# Fitting a nanobody to the mixed surface of a TPR protein

This site asks a binder to cover nonpolar side chains, such as proline, methionine and tyrosine, while accommodating acidic and basic groups nearby. It lies on a tetratricopeptide repeat (TPR) protein from Quisquiliibacterium transsilvanicum, and the binder is a nanobody. All structures and binding effects here are computed; nothing has been measured.

Target sequence, possibly a single domain: MATMLGLPSMVSAVATNPNVKPNEWRLLPPHCMYVEGGPLRFKDPETTRRLWASDPAWTGMHHYCWAIVQEFRTFSAQVSRSHAEAVLRAAIQNLDYVIERSRPGFIYRADMFVRKARIQARLGQYLQAATTARQLIAESPELAEGYFALADVQIKAGRPDQARETLAKGDEAVKDAERFGTLKKQLDLR

Starting nanobody: EVQLVESGGGLVQPGGSLRLSCAASGFTIKLFVMAWFRQAPGKEREGVSGIFIVVDDTYYADSVKGRFTISSDNAKNTVYLQMNSLRPEDTAVYYCARASIYYGGSLPPSQFDYWGKGTLVTVSS

Co-folded model of the target and the binder:
């Protein structure tokens, strides 16, 4: 029996930098105009300086914007399932990079976790997605987003009983009940 | 503290006009997507108009296109909704909302993280 070789991954490596196209910038969150490579970074330097000084994550925020573009591109009918999965894995790498460099309470941090969990669920990584959502809940138990993300993952994993328990915990812990109610309406749960 | 305060609602006859204002504090509106939503009695909250200030891009629900105009004044940190040719079906509480994340050309309420308390618009003979 031939010895199994530890070959490098044969999966097509999608570059972490997606090369955001000019027409894609306006589909991104407004702050993305000011990140590294953003079209307003040098055209509005006062705003850029204020943003970049507000949190150490700003040196890496282009990775967050890259992940958003990558996720968006995977909904195009022109993208094969296998290519979409490769792009989604690259998006997770970009999210991990910026999560690691952000602080609890950073305005975009909750969305980084929710987006990562959603992407992990699309890849069938339900345990990892639930772990990601639970990390947000543990860090910020008063925010609706973690309970929404965990419940959504549990529904997609075929666990609606767990999702109901998660939402009940959110009802007790979440500060903004109206926001939580709005998010809950998006869930496919009876 | 983030706050959104709507004003300018009231009673108006069909065909009339109103201008709603949303004064924002605790953040800079140009760094966000700002939108107007409305909710009629017994109906779901629906997106009316949105503005992506930094790229000067605007969105309108089909039911208001050509009659309503969204705008902003960054110096006053305020968003406006000019409502012309008002109809009875425009009767609703109008809410200002902020979103910090991307949305795909629609105004899903779940993408908006802060909301004003609303201002009532009544269009009636």
């Amino acid at each position: 029996m031939a010895t199994m070789l530890g070959l490098p991954s044969m999966v097509s490596a999608v570059a972490t930098n997606p090369n955001v196209k000019p027409n894609e910038w306006r589909l991104l969150p407004p702050h993305c105009m000011y990140v590294e490579g953003g079209p307003l970074r040098f055209k509005d330097p006062e705003t850029t300086r204020r943003l970049w000084a507000s949190d150490p994550a700003w040196t890496g925020m282009h990775h967050y914007c890259w992940a958003i573009v990558q996720e968006f591109r995977t909904f195009s009918a022109q993208v094969s399932r296998s290519h979409a999965e490769a792009v989604l894995r690259a998006a997770i790498q970009n999210l991990d990079y910026v999560i690691e460099r952000s602080r609890p309470g950073f305005i975009y941090r909750a969305d980084m976790f929710v987006r990562k969990a959603r992407i992990q669920a699309r890849l069938g990584q339900y345990l990892q997605a639930a772990t990601t959502a639970r990390q947000l809940i543990a860090e910020s138990p008063e925010l609706a987003e973690g309970y929404f993300a965990l419940a959504d993952v549990q529904i997609k994993a075929g666990r609606p009983d767990q999702a109901r328990e998660t939402l009940a915990k959110g009802d007790e812990a979440v500060k903004d009940a109206e926001r939580f109610g709005t998010l809950k309406k998006q869930l496919d749960l009876r | 503290e983030v706050q959104l305060v709507e004003s300018g609602g009231g009673l108006v006859q069909p065909g009339g006009s109103l201008r709603l204002s949303c004064a924002a504090s605790g953040f800079t509106i140009k760094l966000f997507v700002m939108a107007w939503f409305r909710q009629a009695p017994g109906k779901e909250r629906e997106g009316v108009s949105g503005i992506f200030i930094v790229v000067d891009d605007t969105y309108y629900a089909d039911s208001v296109k050509g009659r309503f105009t969204i705008s902003s004044d960054n110096a006053k940190n305020t968003v406006y909704l000019q409502m012309n040719s008002l109809r009875p079906e425009d009767t609703a509480v109008y809410y200002c909302a902020r979103a910090s994340i991307y949305y795909g050309g629609s105004l899903p309420p779940s993408q908006f993280d802060y909301w004003g308390k609303g201002t009532l618009v009544t269009v009636s003979s």

Numbering is sequential along each chain and follows no antibody scheme. Each round edits the reference, the best design so far, which changes only where stated.

## CDR1 and the outer contacts

Round 1 makes L31I in CDR1, where the leucine rests against target Y34, T47 and L51. Predicted affinity falls. The variant has no reliable pose. Isoleucine is just as nonpolar but branches nearer the backbone, so shape probably matters here.

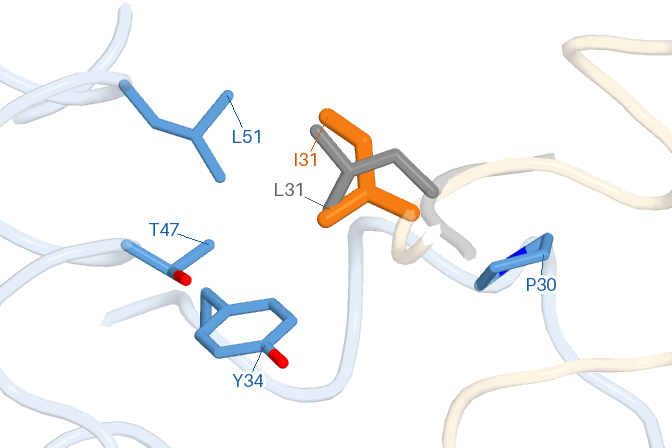
L31I beside target P30, Y34, T47 and L51, with the old side chain gray, the new one orange and the target blue. Here and below, any dashes link polar atoms that lie close in one sampled model; the discussion ignores those that don't recur across predictions.

Round 2, L31H/F112Y, changes the same leucine and a CDR3 phenylalanine whose backbone hydrogen-bonds to target R179. Under these edits, the modelled interface becomes much weaker. No dependable pose emerges. A polar ring may suit the leucine's patch poorly, though the edits are not separated.

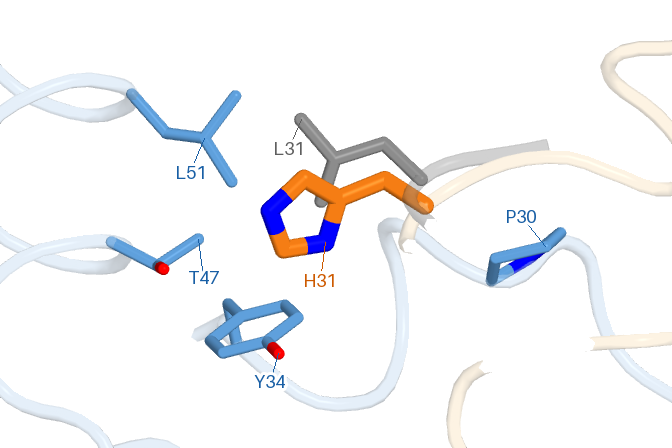
L31H, laid onto the earlier design's pose, with target P30, Y34, T47 and L51.

Round 3, V55Y/F112Y, pairs that CDR3 edit with one at a CDR2 valine touching target M33. The pair helps predicted binding and enters the reference. Binder Y55 reaches target R26 as well as M33, while Y112 only grazes target T182. Binder R45 loses its salt bridge to target E178. Wider coverage by Y55 is a plausible source of the gain, but neither edit is tested alone.

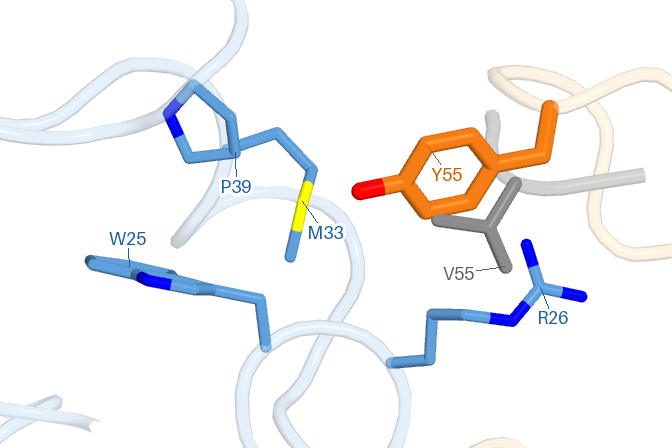
V55Y with target W25, R26, M33 and P39.

Round 4 makes K30F, replacing a CDR1 lysine that forms a salt bridge with target D44 and a hydrogen bond with T47. Computed affinity drops sharply, and the pose becomes uncertain. Phenylalanine can supply neither polar interaction, which likely explains the loss.

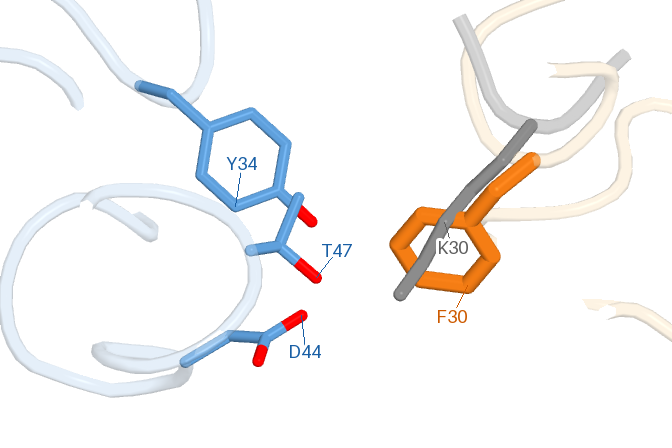
K30F with target Y34, D44 and T47.

Round 5 applies Y112Q to the tyrosine grazing target T182. The modelled interface is neither stronger nor weaker, so the tyrosine stays. Glutamine just brushes target R179, and binder S110 loses a backbone hydrogen bond to target Q186. The ring seems to contribute little.

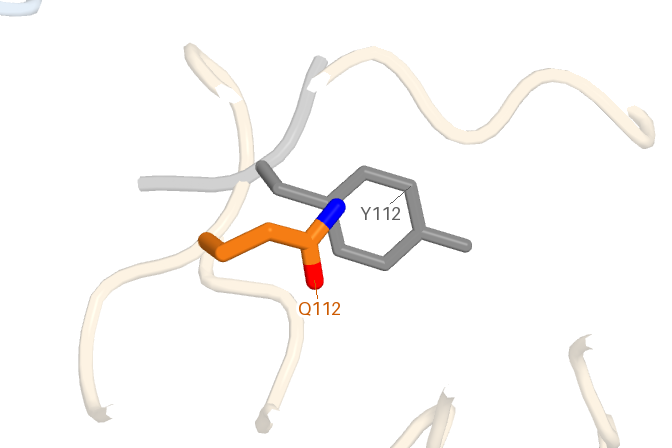
Y112Q, with no target residue near enough to be drawn.

## CDR2 and the neighboring loops

Round 6 makes F52R, where the CDR2 phenylalanine lies against target P30. The edit helps predicted binding and joins the reference. Arginine hydrogen-bonds to the backbone of target R26, despite the nearby like charge. Binder Y55 gains a backbone hydrogen bond to R26 and contact with P30, and binder S110 regains a backbone bond to target R179. These additions apparently outweigh the repulsion.

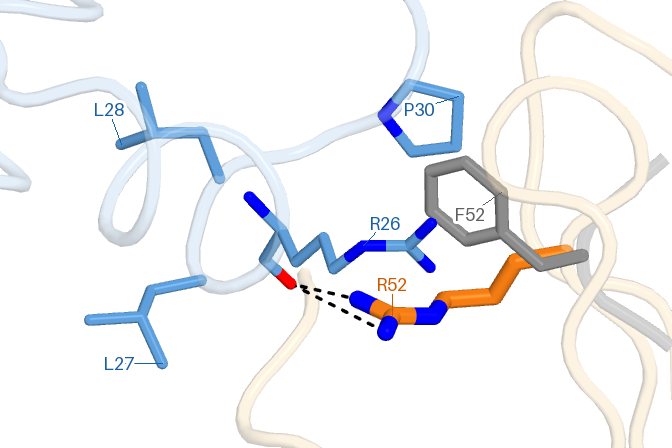
F52R with target R26, L27, L28 and P30.

Round 7 is V54A/Y55V. The valine sits among target P30, M33, Y34 and L40; the tyrosine covers W25, R26, P30 and M33 and hydrogen-bonds to the backbone of W25 and L28. With both edits, predicted affinity falls steeply. Binder A54 hardly reaches its neighbors, and V55 keeps only the M33 contact and the backbone bond to R26. Together, the smaller side chains probably leave this surface underfilled.

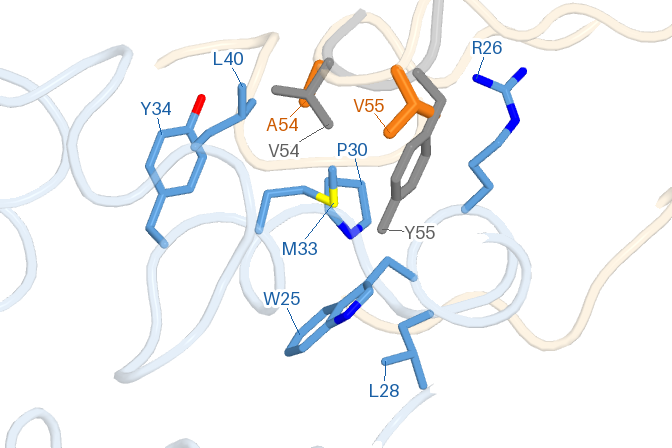
V54A/Y55V with target W25, R26, L28, P30, M33, Y34 and L40.

Round 8, K30I/Q111E, alters the lysine bound to target D44 and T47 and a CDR3 glutamine that skims target R179. The interface is predicted to be far weaker, and no convincing pose is found. Losing the lysine could suffice, as round 4 suggests, leaving the glutamate's effect unknown.

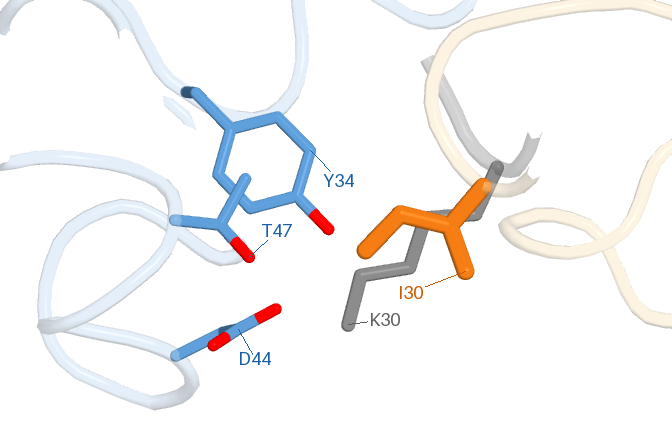
K30I with target Y34, D44 and T47.

Round 9 makes R98L in CDR3, where the arginine has only marginal contact with target I107. This greatly hinders predicted binding. Leucine makes no lasting target contact, binder V54 loses target Y34, and binder S110 loses its bond to target R179. The arginine's own contact does not explain so large an effect; it may support the loop's shape.

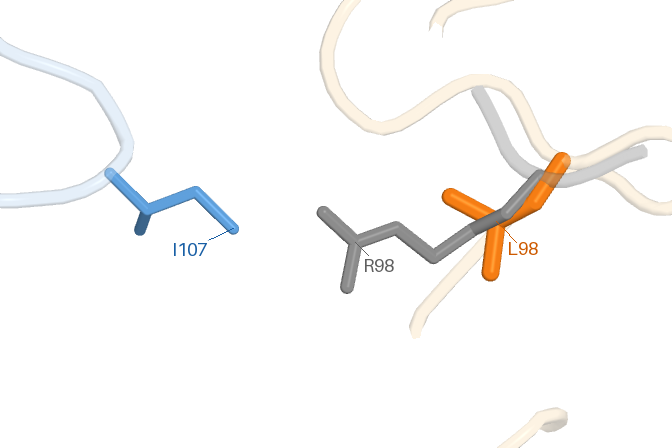
R98L with target I107.

Round 10, R52E, reverses the charge of the arginine bonded to the backbone of target R26. Computed affinity falls heavily, with no trustworthy pose. Although glutamate could attract R26, it cannot donate a hydrogen bond to a backbone carbonyl, and it may repel binder D57.

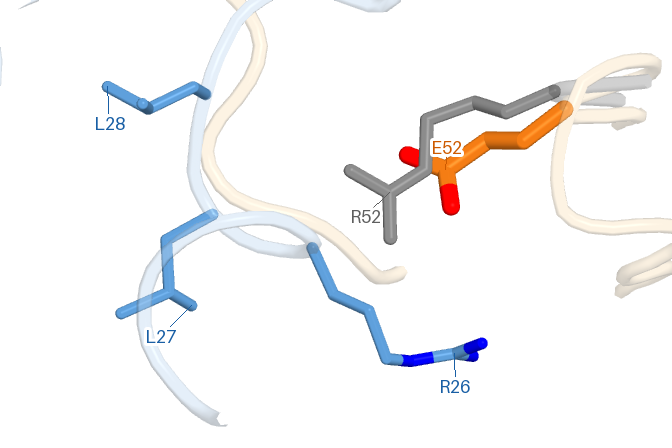
R52E with target R26, L27 and L28.

Round 11 makes L31G at the leucine, which now touches target Y34 and T47. The modelled interface becomes much weaker, and the binder cannot be placed with confidence. Glycine presumably leaves the patch empty and loosens CDR1.

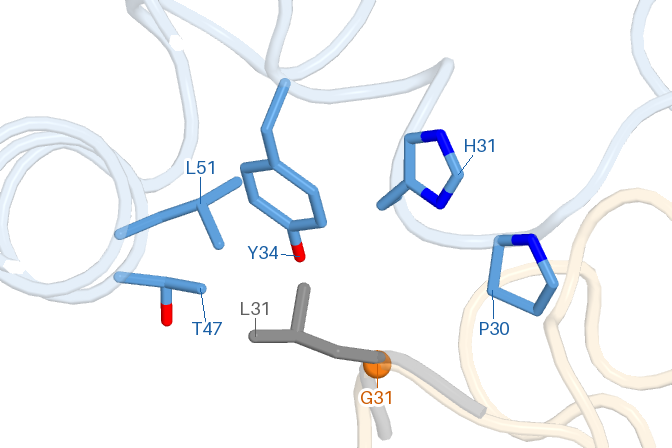
L31G, laid onto the earlier design's pose, with target P30, H31, Y34, T47 and L51.

## Around target R26

Round 12 makes D57Y, replacing the CDR2 aspartate that forms a salt bridge with target R26. The edit severely hinders predicted binding. Tyrosine finds no stable partner, and binder Y55 loses its backbone bond to R26. The aspartate probably holds R26 where the rest of CDR2 can engage it.

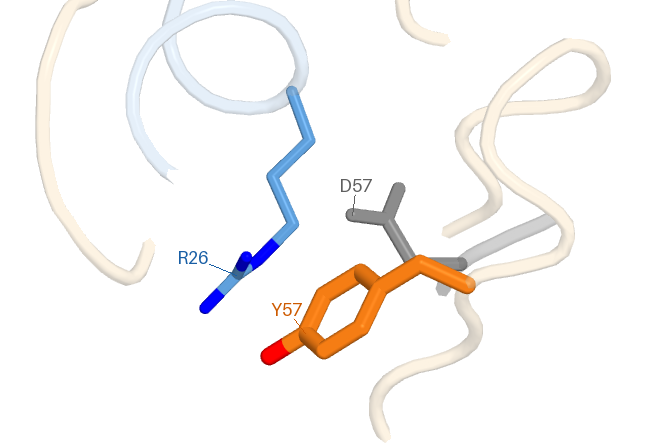
D57Y with target R26.

Round 13, R52W/Y55A, changes the arginine bonded to the backbone of target R26 and the tyrosine spanning target W25 to M33. Predicted affinity declines. Binder W52 lies against target R26 and P30, while A55 makes no steady contact. The new ring apparently cannot make up for what both former residues supplied.

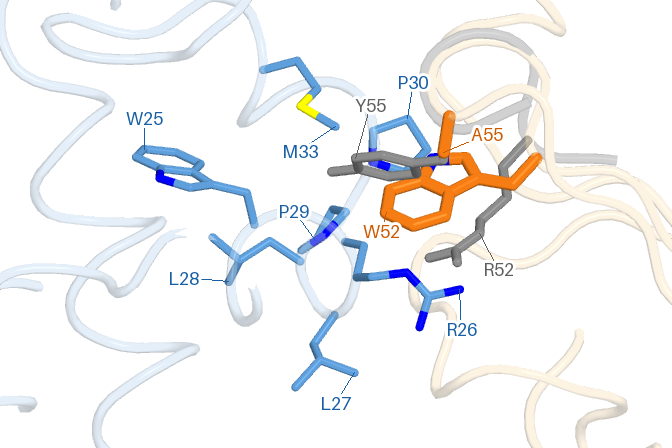
R52W/Y55A with target W25, R26, L27, L28, P29, P30 and M33.

Round 14, R52Y/D113N, changes that arginine again, along with a CDR3 aspartate at the fringe of target R179. Under these edits, the computed interface is weaker. Binder Y52 touches target R26 and P30 and hydrogen-bonds to the backbone of L28, while N113 stays marginal. Binder Y55 loses target P30, so the two rings may compete for space, though D113N could also contribute.

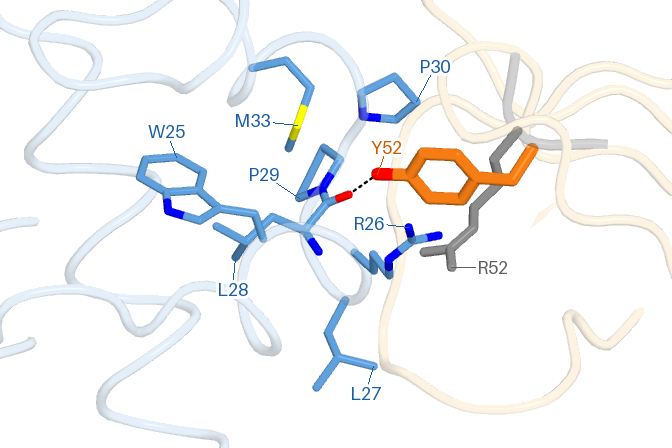
R52Y with target W25, R26, L27, L28, P29, P30 and M33.

## CDR3 and the central patch

Round 15 applies Y112V to the tyrosine, whose backbone now hydrogen-bonds to target R179. The edit is predicted to be binding-neutral and is not carried forward. Valine keeps the bond, consistent with a position that works mainly through its backbone.

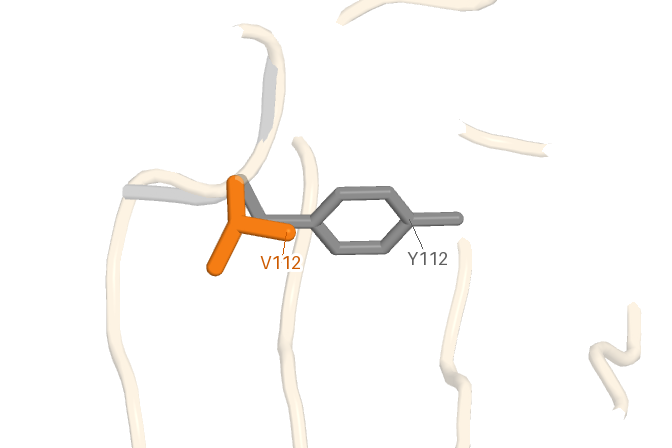
Y112V, with no target residue close enough to appear.

Round 16 is L31F/V54I. The leucine touches target Y34 and T47, and the valine touches P30, M33, Y34 and L40. Modelled affinity drops substantially. Binder F31 adds contact with target H31, but I54 loses M33 and L40, and binder Y55 loses target W25 and its backbone bond to R26. Extra bulk at either position may push CDR2 out of place.

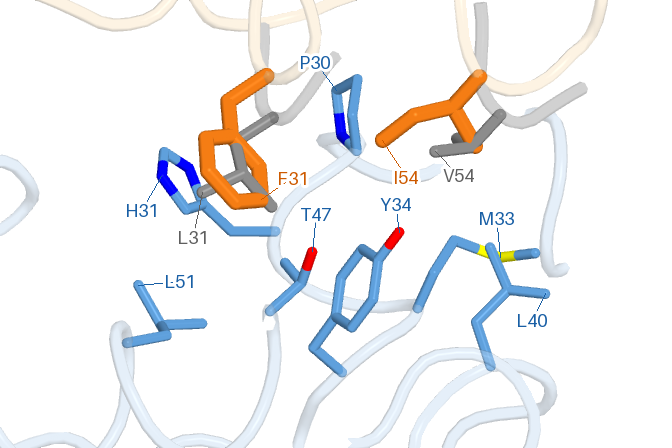
L31F/V54I with target P30, H31, M33, Y34, L40, T47 and L51.

Round 17 makes S100K at a CDR3 serine beside target Y108. The predicted interface becomes stronger, and this variant is the new reference. Lysine lies along target I107, Y108 and D111, forming a salt bridge with D111 and a hydrogen bond to the backbone of I107. Binder I101 gives up D111, while binder L31 and F32 gain contact with target H31. Lysine likely fits because its hydrocarbon stem covers nonpolar surface while its tip reaches the acid.

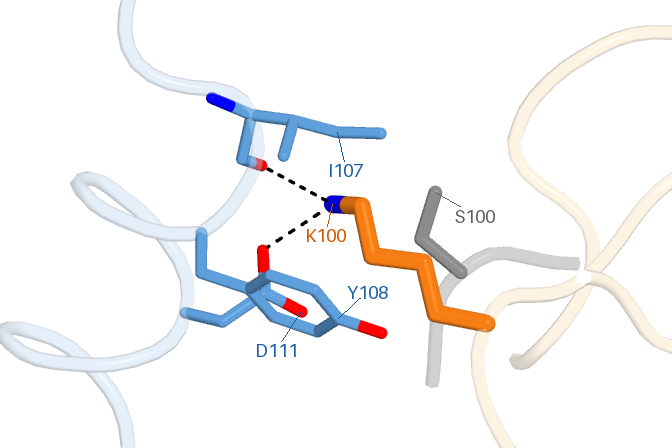
S100K with target I107, Y108 and D111.

Round 18 makes F32L in CDR1, where the ring packs against target H31 and I107. This strongly hinders predicted binding. Leucine only brushes target P30 and Y108, binder L31 loses target H31, and binder K100 loses its packing against target D111. The ring probably braces both neighbors.

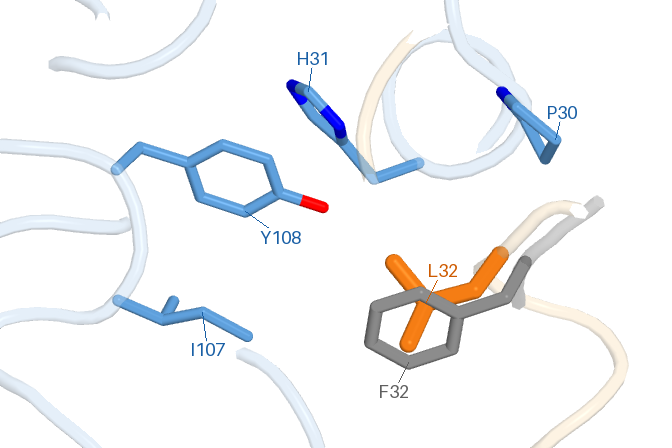
F32L with target P30, H31, I107 and Y108.

## What the site asks of a binder

The best design comes from round 17 and carries F52R/V55Y/S100K/F112Y. It is predicted to bind far better than the start, with a confidently modelled interface.

Final nanobody: EVQLVESGGGLVQPGGSLRLSCAASGFTIKLFVMAWFRQAPGKEREGVSGIRIVYDDTYYADSVKGRFTISSDNAKNTVYLQMNSLRPEDTAVYYCARAKIYYGGSLPPSQYDYWGKGTLVTVSS

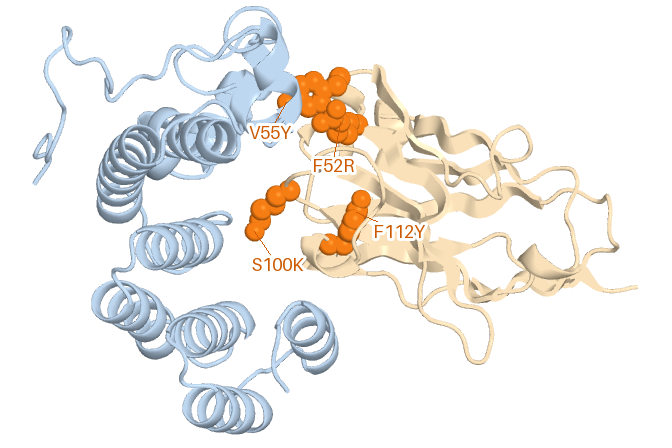
The final complex, with the target pale blue, the binder pale orange and side chains that differ from the start as orange spheres.

The predictions favor charged binder residues with specific partners: K30 for target D44, D57 for target R26 and K100 for target D111. They also favor arginine at binder position 52, bonding to the target backbone, and retaining binder R98, whose role is less clear.

Between these, the favored side chains fit the target's surface closely: L31 against target Y34 and T47, F32 against H31 and I107, V54 against P30 and L40, and Y55 across W25, R26, P30 and M33. Binder position 112 tolerates tyrosine, glutamine or valine.

The models argue against removing the salt bridges at binder positions 30 and 57, placing an acid at 52, or shrinking F32 or Y55, although the evidence for Y55 comes from paired edits. Even conservative swaps among the nonpolar contacts deserve caution, since this surface appears to select for shape as well as hydrophobicity.